Recognition of the HscB J domain by an antibody Fv

A leucine near the amino terminus stands at the centre of this binding site, among nonpolar side chains bordered by charged ones. The target is the J domain of the co-chaperone protein HscB homolog from Aeromonas salmonicida. All structures and binding outcomes described here are computed, and none comes from an experiment.

Target sequence: NHFELFGLVEGFELDTRKLADTYRQLQTQFHPDRFATAPEREQLVAVQRAAQINDAYTTLKTPLRRAEYLLSL

Starting antibody Fv: VH: EVQLVQSGAEVKKPGSSVKVSCKASGYNFNFYGISWVRQAPGQGLEWMGEIILNYDLTYYAQKFQGRVTITADESTSTAYMELSSLRSEDTAVYYCARPNPILTEFNYWGQGTLVTVSS VL: NFMLTQPHSVSESPGKTVTISCTRSSGSIGDNFVQWYQQRPGSAPTTVIYRNTERPSGVPDRFSGSIDSSSNSASLTISGLKTEDEADYYCQSRDSGLSAVVFGGGTKLTVL

Predicted starting complex, target first:
């Protein structure tokens, strides 16, 4: 789940500053430029992981979406 | 609860093969990969390979290329590691572990499977 | 690929501080996340540090991780040593393409 992907304890309370900092670090780590010379399938994996990071951040950043996500668990 | 439960210990003769299973529960099996790591008695951890199901990718450590085959059965949420042409130095505890695809950490490990290769 | 080199063993008295190094042979230590695992005899490894410096829930704050780009190494520091910290410790990282995993050789920590 999204909490686990970011290494966070599942729950409504979270440190949004730490979440934002983690997000920025992960975007740098999975930036497409780092995989430019990798095989095509590995480049696709990197793109999809970047999308997972964005989706998880967007879901957890907003209290409403975070609450809805917790209910879906 | 995420759990990885491995098959039981095995005793094998040199030249034979072993296939260790790792049954996953408590999460969407296809969304994560499974890595295999072994540890010979008194030795360190040695990565063998990893399967990533939803991307149809399998990676092998160069040392084991040609001898190891990692597969998975999505219907039973079970991963397998098969090691062929066994030698005595293959005696080890074999672990499956689930990597975090983003943080790259192995935060869930199976209990380990002892494989003993004796002549 | 690359290697991660750790000291074979370290020892220190209870209450003191120990640092275990993990030196990367090629490529920058800072380009891929470093994890640290603790392993007690007969048990699977457990994470004490991930993403270079972060502690999982439940790991005491006396465990800390750091990166030193000048020596191309990562470090695990354990302060206020307790006898229960006696274990083997492994660093781990991946190659730039995230397709291979490398473990350090392991460090046996003895608490005297």
């Amino acid at each position: 789940n999204h909490f686990e992907l970011f290494g966070l304890v599942e729950g409504f309370e979270l440190d949004t500053r730490k979440l934002a900092d983690t997000y920025r670090q992960l975007q740098t780590q999975f930036h497409p430029d780092r995989f430019a010379t990798a095989p095509e399938r590995e480049q696709l994996v990197a793109v999809q992981r970047a999308a997972q990071i964005n989706d998880a951040y967007t879901t957890l950043k907003t209290p409403l979406r975070r609450a809805e996500y917790l209910l879906s668990l | 609860e995420v759990q990885l439960v491995q098959s039981g210990a095995e005793v094998k003769k040199p030249g034979s093969s072993v296939k260790v299973s790792c049954k996953a529960s408590g999460y969407n099996f296809n969304f994560y990969g499974i890595s295999w790591v072994r540890q010979a008695p008194g030795q360190g951890l040695e990565w063998m390979g990893e399967i990533i199901l939803n991307y149809d990718l399998t990676y092998y450590a160069q040392k084991f290329q040609g001898r190891v085959t990692i597969t998975a059965d999505e219907s039973t949420s079970t991963a397998y590691m098969e090691l062929s042409s066994l030698r005595s130095e293959d005696t080890a505890v074999y672990y499956c572990a689930r990597p975090n695809p983003i943080l790259t950490e192995f935060n869930y490990w199976g209990q380990g499977t002892l494989v003993t290769v004796s002549s | 690929n690359f290697m991660l080199t750790q000291p074979h063993s370290v020892s220190e008295s209870p209450g003191k501080t120990v640092t275990i190094s993990c030196t990367r042979s090629s490529g920058s230590i800072g380009d891929n996340f470093v994890q640290w695992y603790q392993q007690r005899p007969g048990s699977a490894p457990t994470t004490v540090i991930y993403r270079n410096t972060e502690r999982p829930s439940g790991v005491p704050d006396r465990f800390s991780g750091s990166i030193d780009s000048s020596s191309n190494s990562a470090s695990l520091t354990i302060s206020g040593l307790k006898t229960e910290d006696e274990a083997d410790y492994y660093c781990q990282s991946r190659d730039s393409g995230l397709s291979a995993v490398v473990f350090g050789g392991g460090t046996k920590l003895t608490v005297l």

Numbering is sequential along each chain and follows no antibody scheme. Binder residues are marked heavy or light, and unmarked residues belong to the target. At the start, heavy CDR3 surrounds the central leucine, L5, and heavy CDR2 meets the helix bearing R41 and V45. The light chain spans the surface from G7 and K18 to F35.

The first design combines heavy I102R with light S99H, and computed binding goes down sharply. Heavy I102 nestles against L5, L26 and I53, whereas light S99 only grazes E42. The variant cannot be placed reliably on the target. Burying a charge among nonpolar residues is the likely cost, although the changes are not tested separately. The start remains the running best.

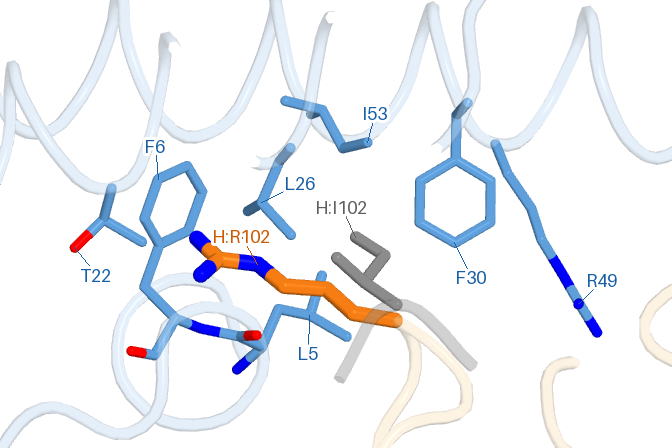
Heavy I102R is laid onto the earlier pose near L5, L26 and I53, with the old side chain gray, the new one orange and target residues blue. These views use one predicted model apiece and draw its polar contacts as dashes; a bond that most other predictions lack is treated as absent in the text.

With heavy Y108R, predicted binding is essentially unchanged. The tyrosine only brushes E4, and the arginine finds no lasting partner despite that nearby negative charge. The change is not kept.

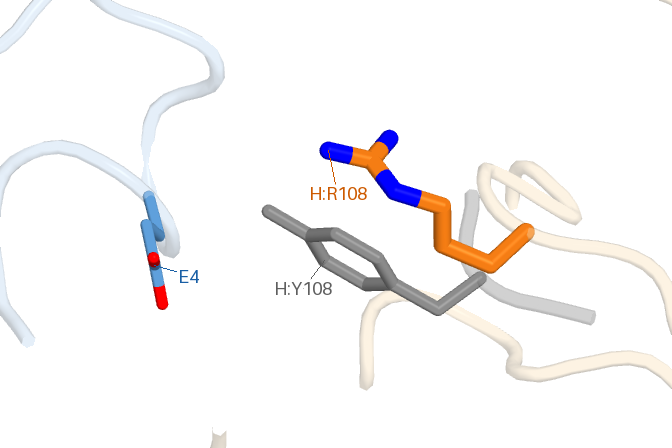
Heavy Y108R is shown beside target E4.

Heavy Y55R is predicted to weaken binding. The tyrosine lies against V45 and Q48 and hydrogen-bonds to Q48, while the arginine variant has no dependable bound structure. A positive side chain may be unwelcome beside a helix that already carries R41 and R49. The tyrosine stays.

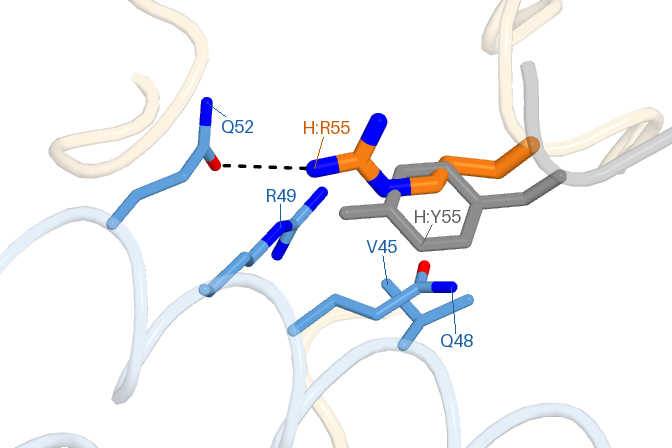
Heavy Y55R is shown with target V45, Q48, R49 and Q52.

Heavy T58A with light G97S scores about level with the running best. Heavy position 58 has no stable contact in either form, and light position 97 skims F35 in both. Contacts appear elsewhere, including a hydrogen bond from the light S96 backbone to R34, but bring no clear benefit. Neither change is retained.

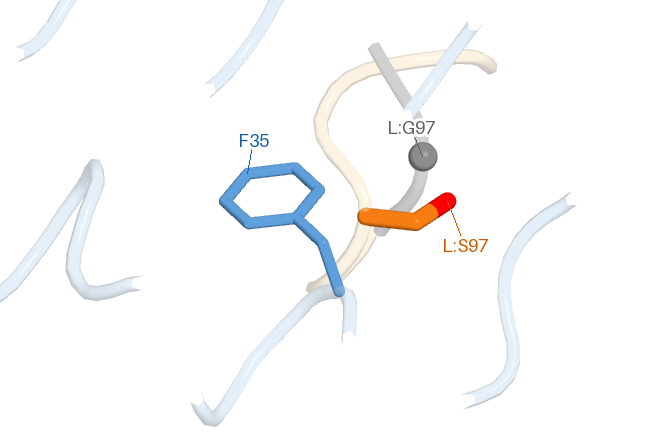
Light G97S is shown beside target F35.

Heavy P101I with heavy T104G leaves computed binding much as it was. The proline rests on L5, whereas the isoleucine just reaches Q52, and heavy position 104 stays clear of the target. Heavy N100 loses its hydrogen bond to the E4 backbone as heavy Y55 gains one to Q52, so losses and gains may cancel. The pair is set aside.

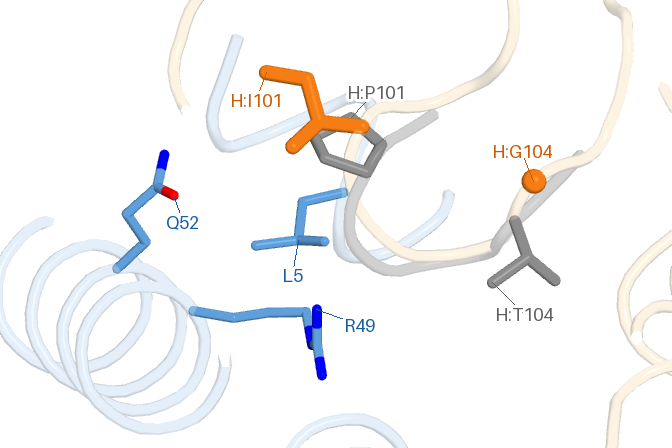
Heavy P101I and heavy T104G are shown with target L5, R49 and Q52.

Heavy D56E with heavy I102L is predicted to boost binding. The longer glutamate forms a salt bridge with R41 in place of a backbone hydrogen bond. The leucine keeps the isoleucine's contacts with L5, L26 and I53 and also reaches F30 and R49. Either change could contribute, and both enter the new running best.

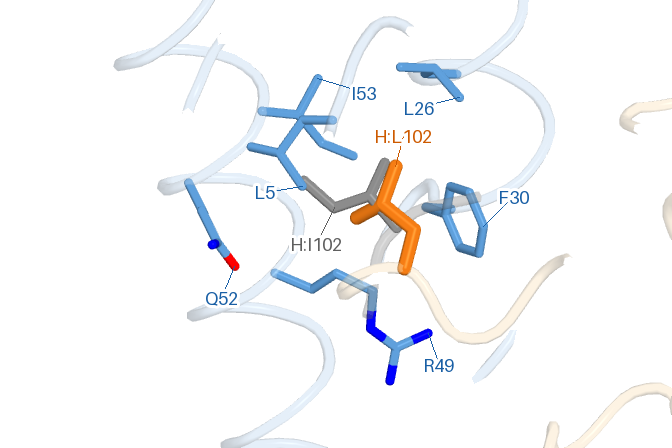
Heavy I102L is shown among target L5, L26, F30, R49 and I53.

The next design adds heavy Y55D and light E54D, and predicted binding is improved. Heavy D55 preserves the V45 contact and a backbone hydrogen bond to R41, and adds a salt bridge with R49. Light D54 keeps the salt bridge with K18 and now also lies against that lysine. Elsewhere, heavy F31 and heavy Y32 settle onto L5, while heavy E56 loses its bridge to R41. The credit cannot be divided, and both changes are carried forward.

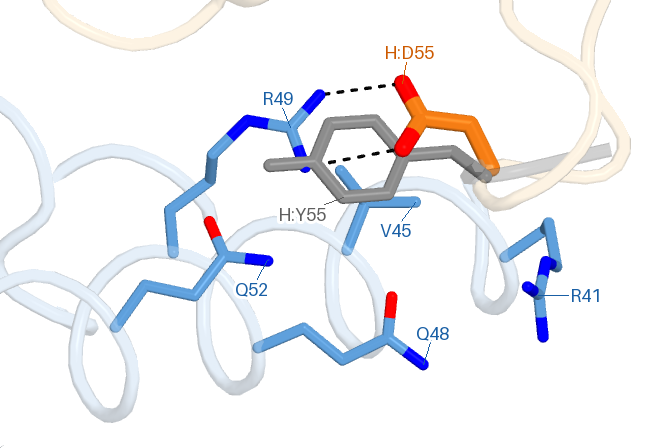
Heavy Y55D is shown with target R41, V45, Q48 and R49.

Heavy L102I, a return to the starting residue, scores below the running best. Isoleucine still meets L5, L26 and I53 but gives up F6, F30 and R49. Because these side chains are isomers, this single change points to shape: leucine branches farther from the backbone and appears to fill the nonpolar patch better. Leucine is retained.

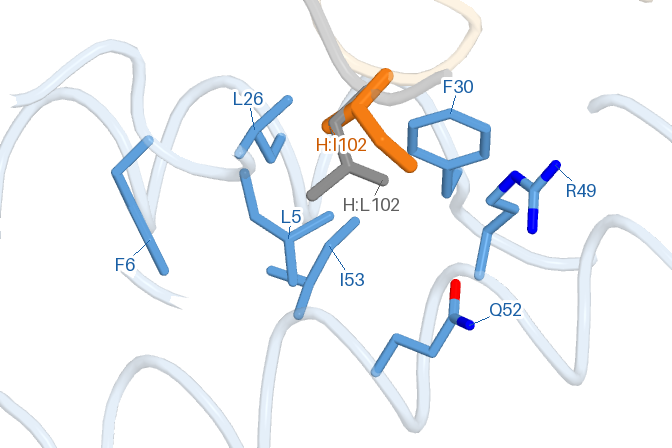
Heavy L102I is shown among target L5, F6, L26, F30, R49 and I53.

With light N52L and light S96Y, computed binding goes down steeply. Light position 52 loses a faint contact with Q25. Light Y96 leans on R34, where the serine lightly touches Q29, R34 and F35. Across the interface, heavy F31 and heavy Y32 come away from L5, suggesting that the added bulk shifts the whole binder. Both changes are dropped.

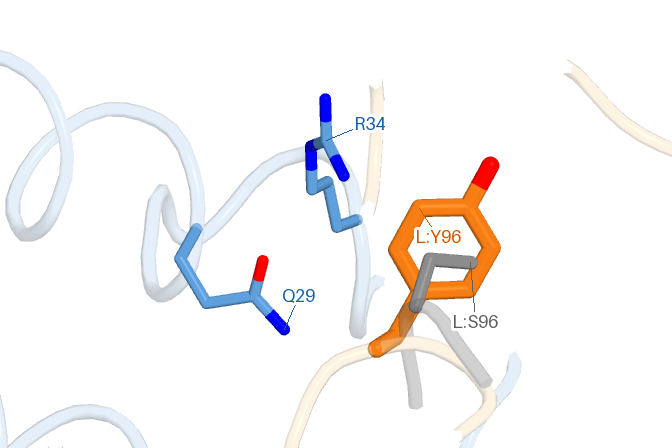
Light S96Y is shown with target Q29 and R34.

Light R51K is predicted to strengthen binding. The arginine hydrogen-bonds to T22 and the backbone of F6 and G7, but brings its positive charge close to K18. Lysine keeps the bonds to F6 and T22 and still lies along T22, without that close approach. Reduced repulsion is a plausible reason for the gain, and this design becomes the running best.

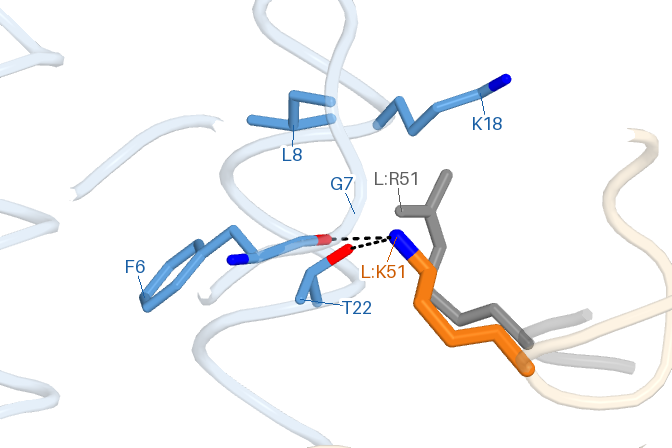
Light R51K is shown with target F6, G7, K18 and T22.

Light K51Q scores far below the running best. Glutamine preserves the hydrogen bonds to F6 and T22 but loses the packing against T22, and heavy F31 and heavy N100 lose contacts with L5. Avoiding repulsion is evidently not enough. The position may also need lysine's long aliphatic stem or the stronger hydrogen bonds of a charged donor. Lysine stays.

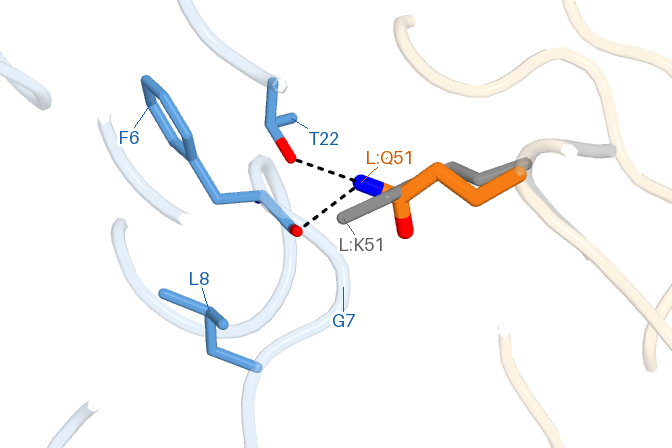
Light K51Q is shown with target F6, G7, L8 and T22.

Heavy P101D is predicted to diminish binding greatly. The proline sits against L5 and R49, with a backbone hydrogen bond to R49, and the aspartate variant yields no trustworthy placement. Since isoleucine is tolerated here in an earlier paired design, a charge beside L5 is a likelier cause than loss of the proline ring. The change is rejected.

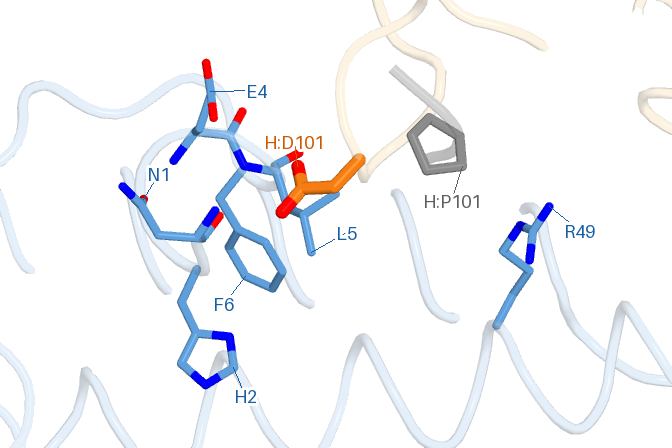
Heavy P101D is laid onto the earlier pose near target E4, L5, F6 and R49.

When heavy E56W accompanies heavy L103W, predicted binding is much reduced. Heavy W56 exchanges packing against R41 for a backbone hydrogen bond, and heavy W103 extends beyond L5 to F6 and G7. However, heavy N100 loses its bonds to the E4 and L5 backbone, and heavy P101 leaves L5. The large rings may unseat the loop, and neither is kept.

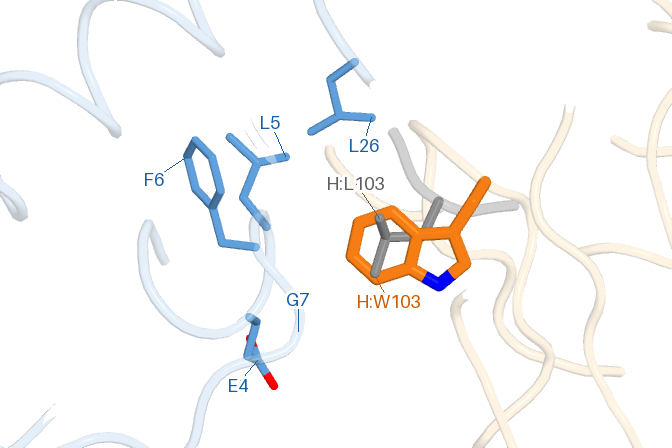
Heavy L103W is shown with target L5, F6, G7 and L26.

Heavy D55Y restores the starting residue and leaves predicted binding about the same. Tyrosine gives up the R49 salt bridge but covers V45 and Q48, and heavy Y59 regains its hydrogen bond to E42. The bridge thus seems replaceable, and the earlier paired gain may owe something to light E54D. The running best keeps its aspartate.

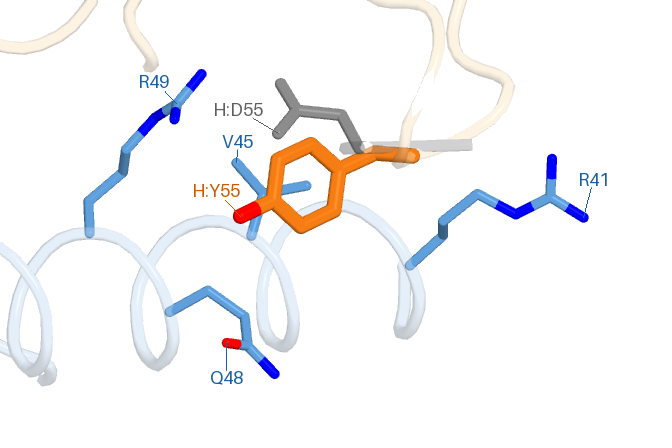
Heavy D55Y is shown with target R41, V45, Q48 and R49.

Heavy L57M with light D54N sends computed binding far down. In the running best, heavy L57 rests against R41 and E42, and light D54 pairs with K18. The variant's position on the target is too uncertain to assign contacts. Neutral asparagine cannot form the salt bridge, which may explain the loss, but methionine could share the blame. Neither change is adopted.

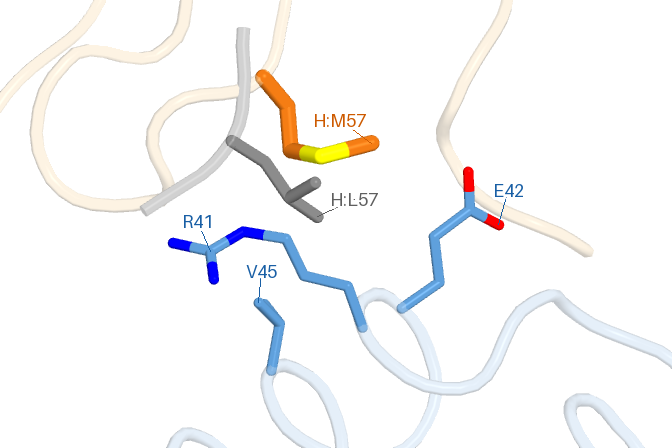
Heavy L57M is shown with target R41, E42 and V45.

Heavy D55E with heavy L103G is predicted to weaken binding severely. Glutamate reproduces the aspartate's contacts with R41, V45 and R49, while glycine abandons L5, as does heavy F31. Suspicion falls mainly on the missing leucine and a more flexible loop, though the pairing leaves this unproven. The running best stands.

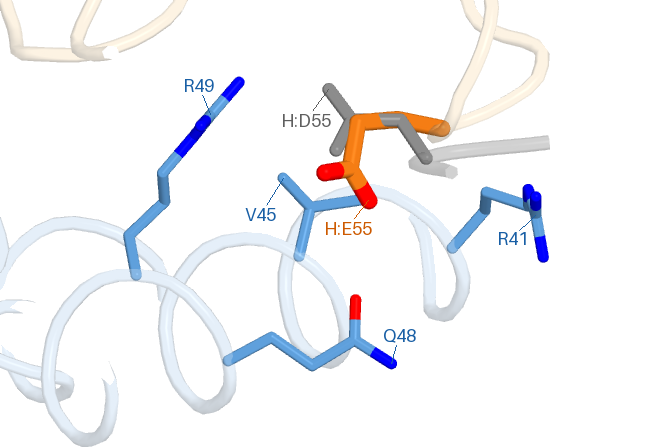
Heavy D55E is shown with target R41, V45, Q48 and R49.

The best design overall carries heavy Y55D, D56E and I102L together with light R51K and E54D, and its predicted binding is far above that of the start.

Final sequences: VH: EVQLVQSGAEVKKPGSSVKVSCKASGYNFNFYGISWVRQAPGQGLEWMGEIILNDELTYYAQKFQGRVTITADESTSTAYMELSSLRSEDTAVYYCARPNPLLTEFNYWGQGTLVTVSS VL: NFMLTQPHSVSESPGKTVTISCTRSSGSIGDNFVQWYQQRPGSAPTTVIYKNTDRPSGVPDRFSGSIDSSSNSASLTISGLKTEDEADYYCQSRDSGLSAVVFGGGTKLTVL

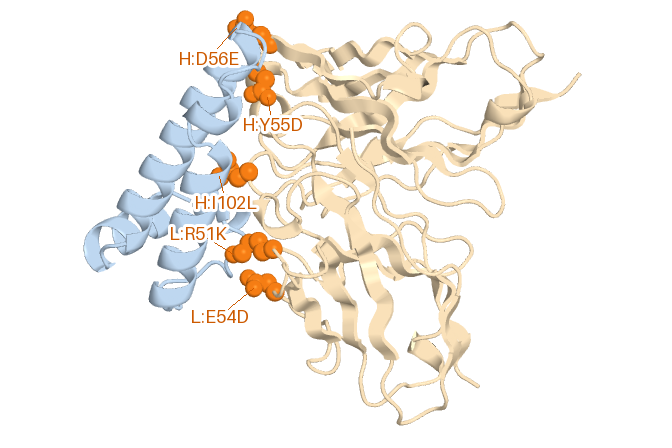
The final complex is shown with the target pale blue, the binder pale orange and the side chains that differ from the start as orange spheres.

The predictions favor a closely fitted nonpolar cover over target L5, F6, L26 and I53. Leucine suits heavy position 102 better than isoleucine, with an uncharged residue at heavy 101 and a medium-sized hydrophobic one at heavy 103. Heavy F31 and heavy Y32 flank L5, heavy N100 hydrogen-bonds to the adjoining backbone, and heavy R98 pairs with E4. Light F33 and light L98 extend the packing toward Q29 and F35.

At the rim, the predictions favor lysine at light 51, beside F6 and T22, and an acid at light 54, opposite K18. Heavy 55 accepts aspartate or tyrosine, with heavy E56 and heavy L57 lying against R41. The predictions argue against charge in the nonpolar centre, arginine at heavy 55 and glutamine at light 51. With less certainty, because the changes come in pairs, they also disfavor tryptophan or glycine at heavy 103, a neutral residue at light 54, and added bulk at heavy 56 or light 96.